Engineer: What surface does this nanobody cover on its target, a cupin domain-containing protein from Solirubrobacterales?

Target: MRWDDQEFTEVRPGIFGATIDSDQLTVTVYRYEPGCAWETHEHPEDQVTFIAEGGTVDFVVDGRPAPMSAGELAVIPGGVPHSATVAADGERVISVNVWRLRSRTP

Starting nanobody: QVKLEESGGGLVQAGGSLRLSCAASGSTSYIRVMGWFRQAPGKEREFVADIRLSDDGTYYADSVKGRFTIYRDNYKNTVYLQMNSLKPEDTAVYYCNALNVLLAQRYWGQGTQVTVSS

Here is the predicted structure of the unmutated complex.
């Protein structure tokens, strides 16, 4: 399958997302357009984030700047606050994200 | 953005049956898993059962296997928990849970009381 063949939905202004379901994992693809912002949020699952192509996402993780560009990956541990922006004069970014479903733990 | 409404709780004698319902409304397009947790007084909330909405795949906690059945109707946004052979230890507030996989966001209902008398 190709990331650009997926059905995308706008989840924030300038941020579009698609899902690939599996039994034990959730996989999402995000397309970040220049000038977008995803406000600080957190969830109990660990998240693997991989920047597949394009420019730089200016992540802030646990209050610390953590910019990521194509070829880079990180684990955001569960419960750690994070946010994401792409500069208005930046380049579109494609990320692939994986986390374990924890719907069965409180 | 998503509202979960439970119903069907009540008082029942040991060995009896109840059916819980949970209806999801609002922005439900990326709800992929729905299920039930329960919390007895003084205890932690614990998993009971869930169902994956893409293929109706189910999973149960060991304590309820063979007694409880989770299923959904032909309308994707309502799930049911059939509870048979109820025991006093099943007494708890039962909470519906739904997962939006695109936002990694969980939603909880307000809970419905199930009380099993001996």
């Amino acid at each position: 399958m190709r990331w650009d063949d997926q059905e995308f939905t706008e989840v924030r202004p300038g941020i579009f997302g698609a899902t690939i379901d599996s039994d034990q994992l959730t996989v999402t693809v995000y397309r970040y357009e220049p000038g977008c912002a995803w406000e600080t949020h957190e969830h109990p699952e660990d998240q693997v984030t991989f920047i597949a192509e394009g420019g730089t996402v200016d992540f802030v993780v646990d209050g610390r700047p953590a910019p990521m560009s194509a070829g880079e990956l990180a684990v955001i541990p569960g419960g750690v606050p994070h946010s994401a922006t792409v500069a208005a004069d930046g380049e579109r970014v494609i990320s692939v994200n994986v986390w374990r479903l924890r719907s069965r733990t409180p | 953005q998503v509202k979960l409404e439970e119903s069907g709780g009540g008082l029942v004698q040991a060995g009896g049956s109840l059916r819980l319902s949970c209806a999801a409304s609002g922005s439900t397009s990326y709800i992929r898993v729905m299920g039930w947790f329960r919390q007895a007084p003084g205890k932690e909330r614990e998993f009971v059962a869930d169902i994956r909405l893409s293929d109706d795949g189910t999973y149960y906690a060991d304590s309820v296997k063979g007694r409880f059945t989770i299923y959904r109707d032909n309308y994707k946004n309502t799930v049911y928990l059939q509870m048979n052979s109820l025991k006093p230890e099943d007494t708890a507030v039962y909470y519906c849970n739904a997962l939006n996989v695109l936002l990694a966001q969980r939603y909880w209902g307000q809970g419905t009381q199930v009380t099993v008398s001996s």

Analyst: The site spans several strands and neighbouring loops, including a stretch near the C-terminus. Every structure and outcome here is computed, with no measurement behind it. Numbering runs sequentially along each chain, without an antibody scheme.

Engineer: Take D50Y in CDR2. The starting nanobody has no reliable placement, so D50 has no assignable partners. Does binding improve?

Analyst: No, predicted binding declines. The mutant is no more reliably placed, so contacts cannot say why.

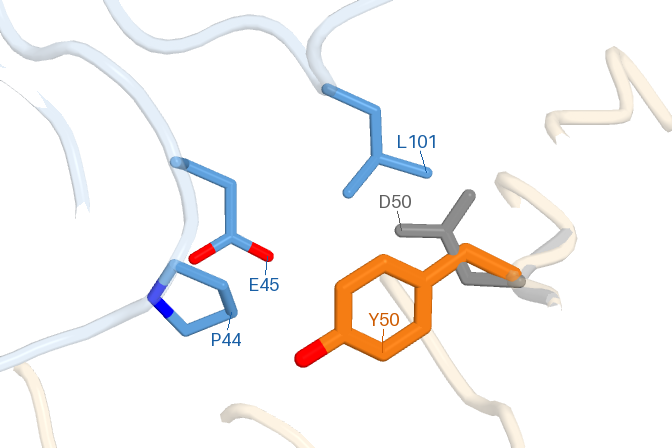
D50Y near target P44, E45 and L101, with the old binder overlaid on the new pose, the old side chain gray, the new one orange and target residues blue. Throughout, dashed lines are the polar contacts of just the one model drawn; some don't hold up in repeat predictions, and the text doesn't count them.

Engineer: Will R32Q in CDR1, with D50E and Y59W in CDR2, let it engage more strongly? Their original partners are also unknown.

Analyst: No, less strongly in the prediction. The placement stays uncertain, and no mutation can be singled out.

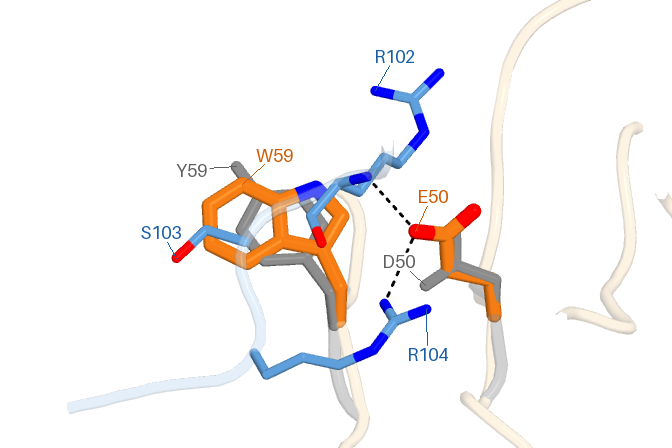
D50E and Y59W near target R102, S103 and R104, with the old binder overlaid on the new pose.

Engineer: Are Y30D, R52M and L99G, one in each CDR and again without known partners, likely to gain or lose affinity?

Analyst: A loss is expected. There is still no trustworthy interface to explain it.

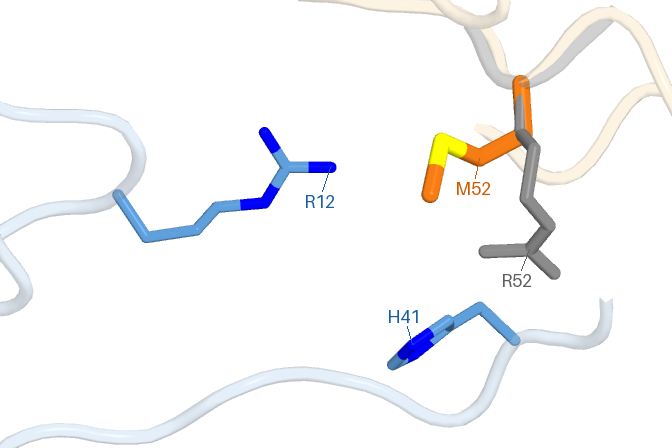
R52M near target R12 and H41, with the old binder overlaid on the new pose.

Engineer: How does Y30Q with the CDR3 mutations V101L and R106H compare, from the same unplaced start?

Analyst: It probably underperforms. Its position is unresolved too, and the starting sequence remains the best design so far.

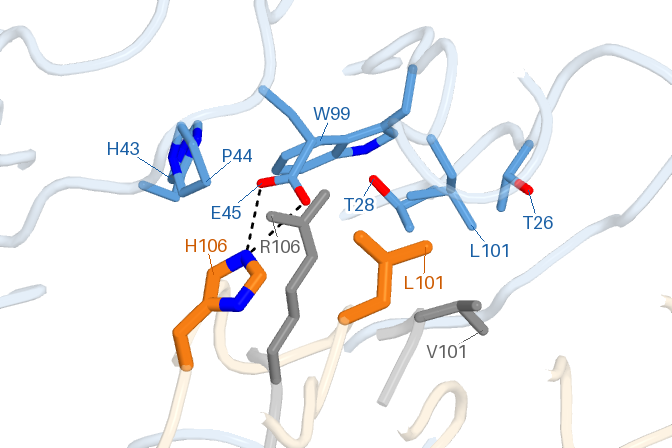
V101L and R106H near target T26, T28, P44, E45 and W99.

Engineer: I need something at least as good. Does Y59G with L103Q and A104E in CDR3, all lacking defined contacts beforehand, clear that bar?

Analyst: Yes, it is predicted to surpass it, and all three carry forward. A defined pose appears, with binder E104 hydrogen bonding to target Y30, H41, H43 and H82 and resting against W38 and W99. Q103 grazes target R12 and W38, while G59 has no steady partner. A carboxylate among these hydrogen-bond donors plausibly anchors CDR3, though its contribution is not isolated.

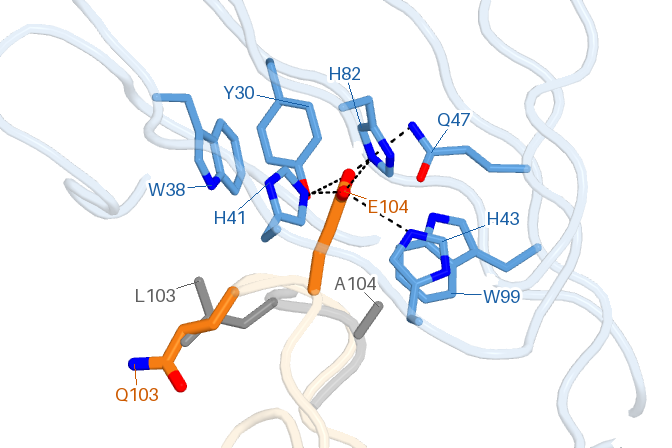
A104E and L103Q with target Y30, W38, H41, H43, H82 and W99.

Engineer: Suppose Y30L, D50R and E104F are added. Binder Y30 hydrogen bonds to target T9, D50 to target S103, and E104 to that histidine pocket. Is this a poorer binder?

Analyst: Yes, far poorer by prediction, and the defined pose disappears. Phenylalanine cannot replace the glutamate's hydrogen bonds, but the charge reversal at 50 or the missing hydroxyl at 30 could also matter.

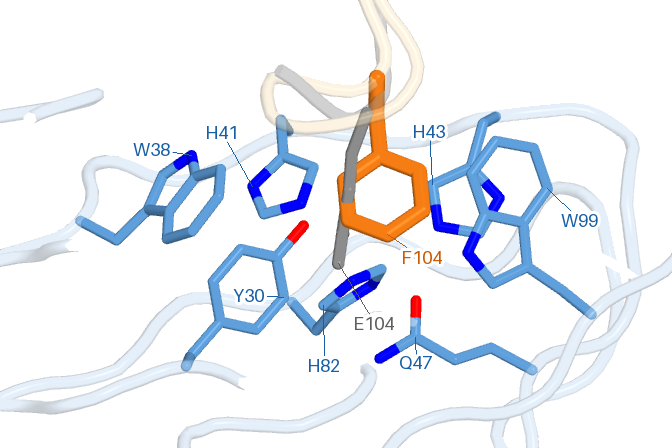
E104F with target Y30, W38, H41, H43, H82 and W99.

Engineer: Do R52K, L102I and R106N improve on the best design so far? R52 contacts target D23, Q24 and L101, L102 lies across target V11, G17 to T19 and Y30, and R106 forms a salt bridge with target E45.

Analyst: No, predicted binding is on a par, so they are left behind. K52 keeps the bond to D23's backbone but nears the like charge of target R104. I102 covers much the same patch, and N106 hydrogen bonds to target R102 instead. Gains and losses may cancel.

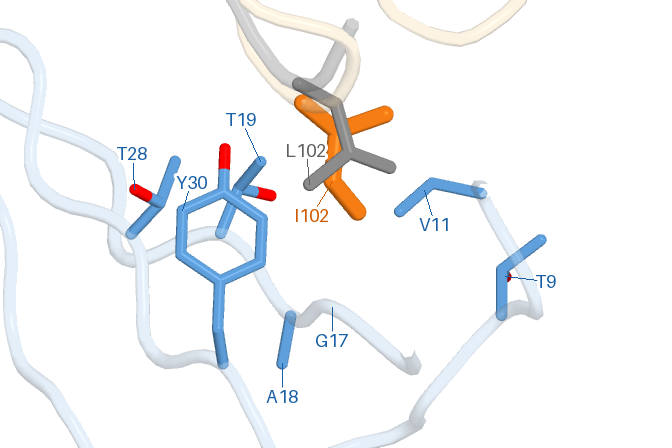
L102I with target V11, G17, A18, T19 and Y30.

Engineer: Will R106Y alone give stronger engagement? Besides its salt bridge to target E45, the arginine leans on P44.

Analyst: Yes, stronger in the model, and Y106 stays. Tyrosine lies against both P44 and E45 and hydrogen bonds to E45, while binder E104 gains a bond to target N97. A ring that covers this loop and keeps a polar link seems to suit it better than the charge pair.

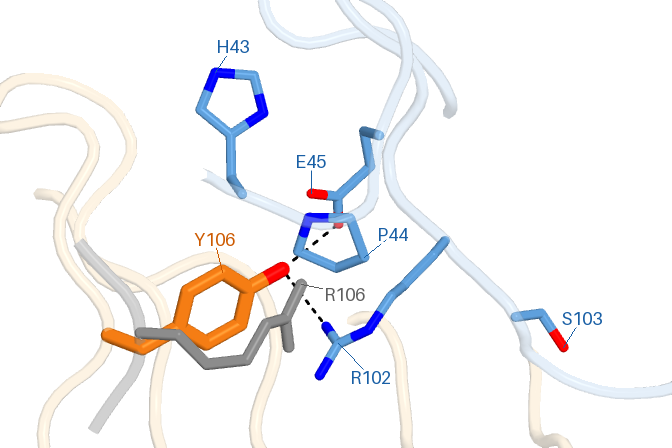
R106Y with target H43, P44 and E45.

Engineer: Do Y30L, L102V and Y106R gain or lose affinity? Binder Y30 touches target T9 and T19, L102 spans the patch from target V11 to T19, and Y106 covers target P44 and E45.

Analyst: They are expected to lose it. L30 touches T9 without a hydrogen bond, the shorter V102 no longer reaches T19, and binder R32, V33 and R52 leave target L101. R106 restores the salt bridge and bonds to nearby target backbone, apparently without making up for the lost packing.

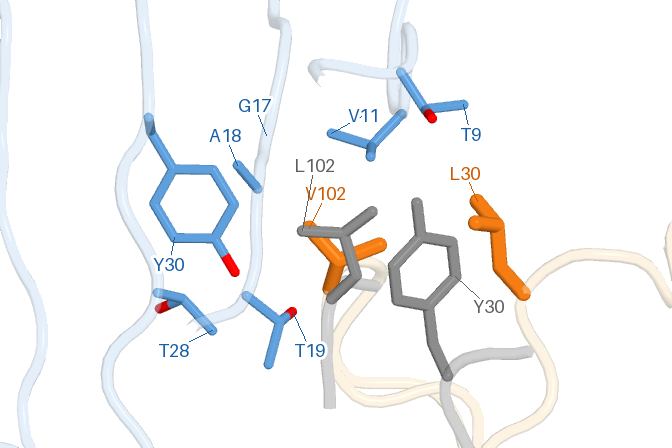
L102V and Y30L with target T9, V11, G17, A18 and T19.

Engineer: How do G59Y, Q103A and E104P fare? G59 skims target S103 and T105, Q103 brushes target R12 and W38, and E104 is bonded into the pocket.

Analyst: The mutant probably underperforms the best design so far. Y59 reaches target R104 and A103 remains peripheral. P104 still meets target W38 and W99 but makes none of the glutamate's hydrogen bonds, a plausible cause of the decline.

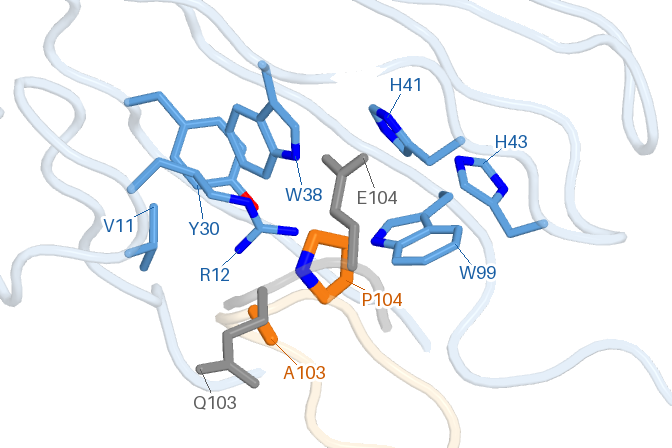
E104P and Q103A with target R12, Y30, W38, H41 and W99.

Engineer: Do R52P, L99I and Y106W at least hold the line? R52 rests on target L101, L99 on target W99, and Y106 on target P44 and E45.

Analyst: Yes, the predictions match, though the mutations are not kept. P52 meets target R102 and I99 meets target L101. W106 preserves the tyrosine's contacts, including the E45 hydrogen bond, and reaches target S103 and T105. Another ring bearing a donor thus appears acceptable.

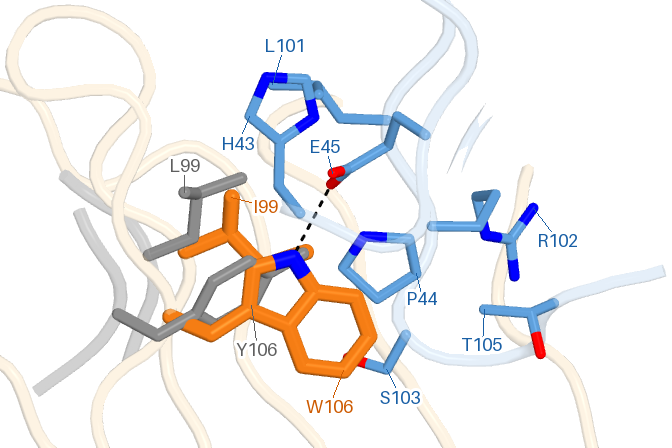
Y106W and L99I with target P44, E45, L101, S103 and T105.

Engineer: Would V33I, R52L and V101L make a poorer binder? V33 in CDR1 and R52 both touch target L101, while binder V101 touches target T26.

Analyst: No, a better one is predicted, and all three carry forward. I33 stays on target L101, L52 contacts it and R102, and binder L101 extends across target T26, T28, W99 and L101. Fuller nonpolar packing probably helps, although V101L also belongs to an earlier losing mutant and the credit cannot be divided.

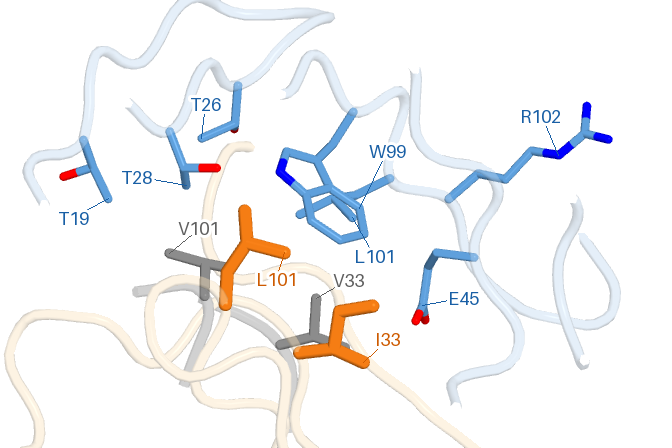
V101L and V33I with target T26, T28, W99 and L101.

Engineer: Does binding improve with D50N, L52I and Y106R? D50 touches target S103 and bonds to R104's backbone, L52 sits on target L101 and R102, and Y106 on target P44 and E45.

Analyst: No, predicted binding falls sharply. I52 keeps its neighbours and adds S103, but N50 loses the backbone bond, R106 trades the ring for a salt bridge, and framework F37 leaves target R104. The grip on the C-terminal loop may be loosened.

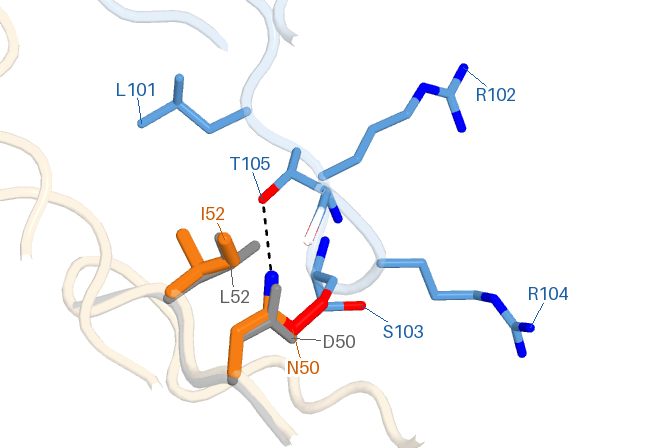
L52I and D50N with target L101, R102, S103 and R104.

Engineer: Will D50P, T58N and L101P strengthen engagement? D50 and the backbone of T58, both in CDR2, hold target S103, and binder L101 fills the patch beside target W99.

Analyst: No, it is modelled as far weaker, with no dependable pose left. Prolines restrict the backbone and lack its amide hydrogen, so either might distort a contact region.

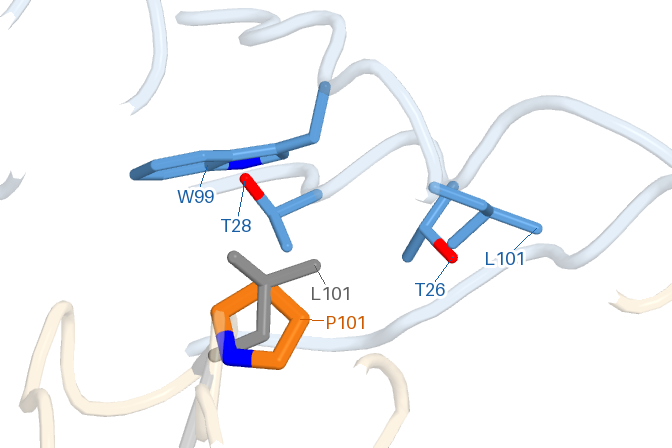
L101P with target T26, T28, W99 and L101.

Engineer: Is G59D by itself likely to gain or lose affinity? The glycine only just reaches target S103 and T105.

Analyst: The prediction is a loss, even though D59 hydrogen bonds to S103 and forms a salt bridge with target R104. Binder F37 loses R104, and framework Y60 loses its backbone bond to T105. A side chain here may nudge the target loop away from the framework.

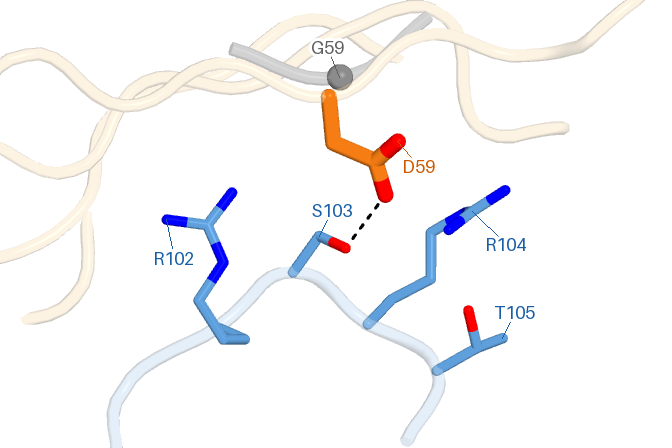
G59D with target R102, S103, R104 and T105.

Engineer: How do I33E, L101I and Y106F compare? I33 touches target L101, binder L101 spans target T26, T28, W99 and L101, and Y106 bonds to target E45.

Analyst: They probably underperform by a wide margin. E33 gains a salt bridge with target R102 but sits near the negative E45. I101 loses target L101, and F106, lacking a hydroxyl, loses E45. Repulsion and thinner packing could both contribute.

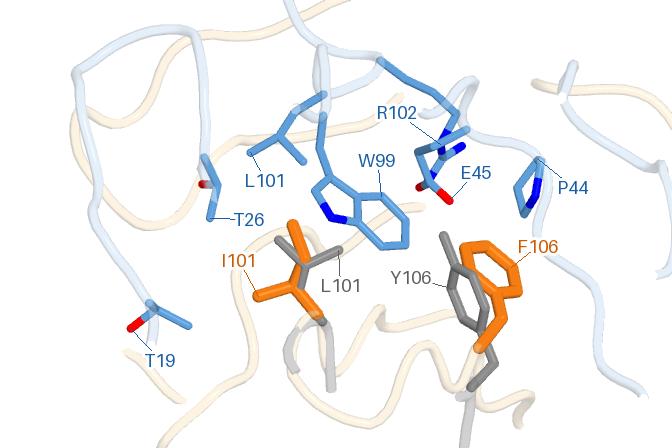
L101I and Y106F with target T26, P44, E45, W99 and R102.

Engineer: Does G57I meet the standard of the best design so far? This CDR2 glycine has no lasting target contact.

Analyst: Yes, it is computed to match it, and is not adopted. Isoleucine finds no partner either, so it probably has little to offer. Binder L52 slips off target L101 without evident cost.

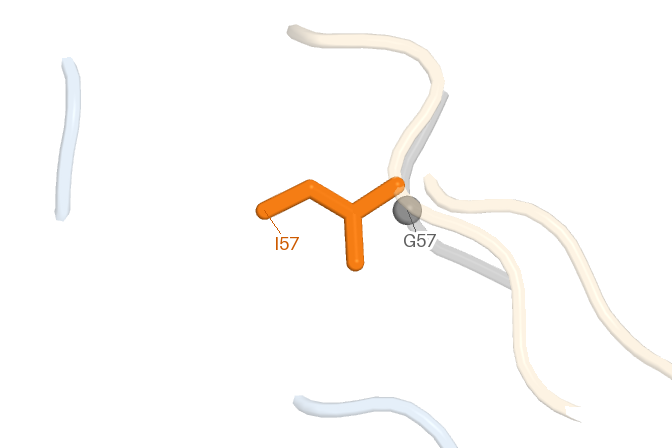
G57I, with no target residue near enough to draw.

Engineer: Suppose L52R, E104A and Y106R restore the starting residues. L52 contacts target L101 and R102, E104 the histidines and N97, and Y106 the P44 loop. Is the binder poorer?

Analyst: Yes, much poorer in the prediction, and the pose shifts. R52 has no steady partner, A104 touches target H43 and W99 without hydrogen bonding, and R106 pairs with E45 again. Weakening several attachment points together likely lets the nanobody slide.

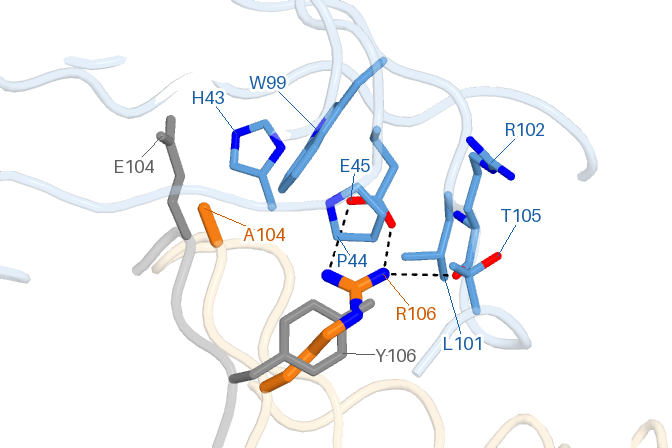
E104A and Y106R with target H43, P44, E45, W99 and R102.

Engineer: Does L99F improve binding? This CDR3 leucine makes only glancing contact with target E45 and L101.

Analyst: No, predicted binding declines. F99 presses against target H43 and E45, and those added contacts do not explain the drop.

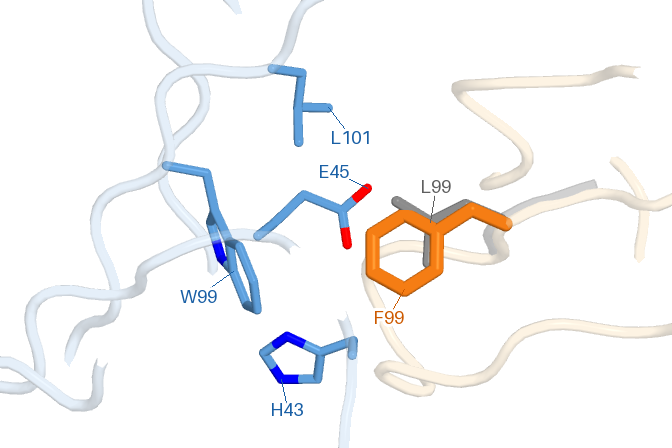
L99F with target H43, E45, W99 and L101.

Engineer: Which design comes out best overall?

Analyst: The one carrying V33I, R52L, Y59G, V101L, L103Q, A104E and R106Y. It is predicted to bind far better than the start, with a confidently modelled interface.

Its sequence: QVKLEESGGGLVQAGGSLRLSCAASGSTSYIRIMGWFRQAPGKEREFVADILLSDDGTGYADSVKGRFTIYRDNYKNTVYLQMNSLKPEDTAVYYCNALNLLQEQYYWGQGTQVTVSS

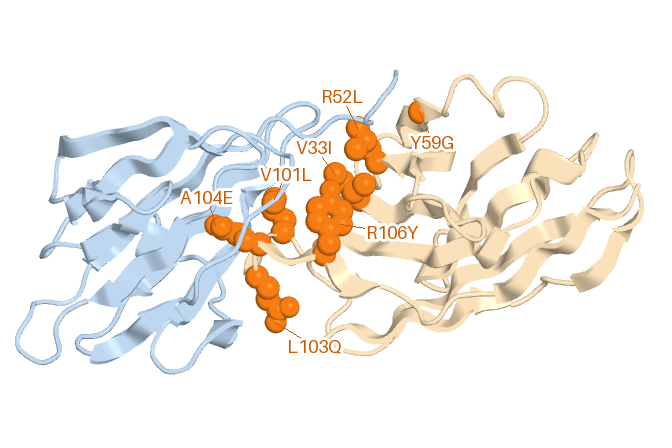
The final complex, with the target pale blue, the binder pale orange and side chains that differ from the start as orange spheres.

Engineer: What does this target want from a binder?

Analyst: The predictions favor a CDR3 with glutamate at 104, bonded to target H41, H43, H82 and N97, leucines at 101 and 102 against the strands, and a ring with a hydrogen-bond donor at 106, over target P44 and E45. Binder I33 and L52 give target L101 nonpolar company, while binder Y30 and R32 supply polar links to target T9, T19 and D21. D50, the backbones of T58 and Y60, and framework F37 and F47 hold the target loop from S103 to T105, with glycine favored at 59.

The single mutations argue against aspartate at 59, phenylalanine at 99 and arginine at 106. Combined mutants suggest, less firmly, avoiding replacement of D50 or E104, an acid at 33 and proline at 101. A new salt bridge is no guarantee of better predicted binding when existing packing and hydrogen bonds are lost with it.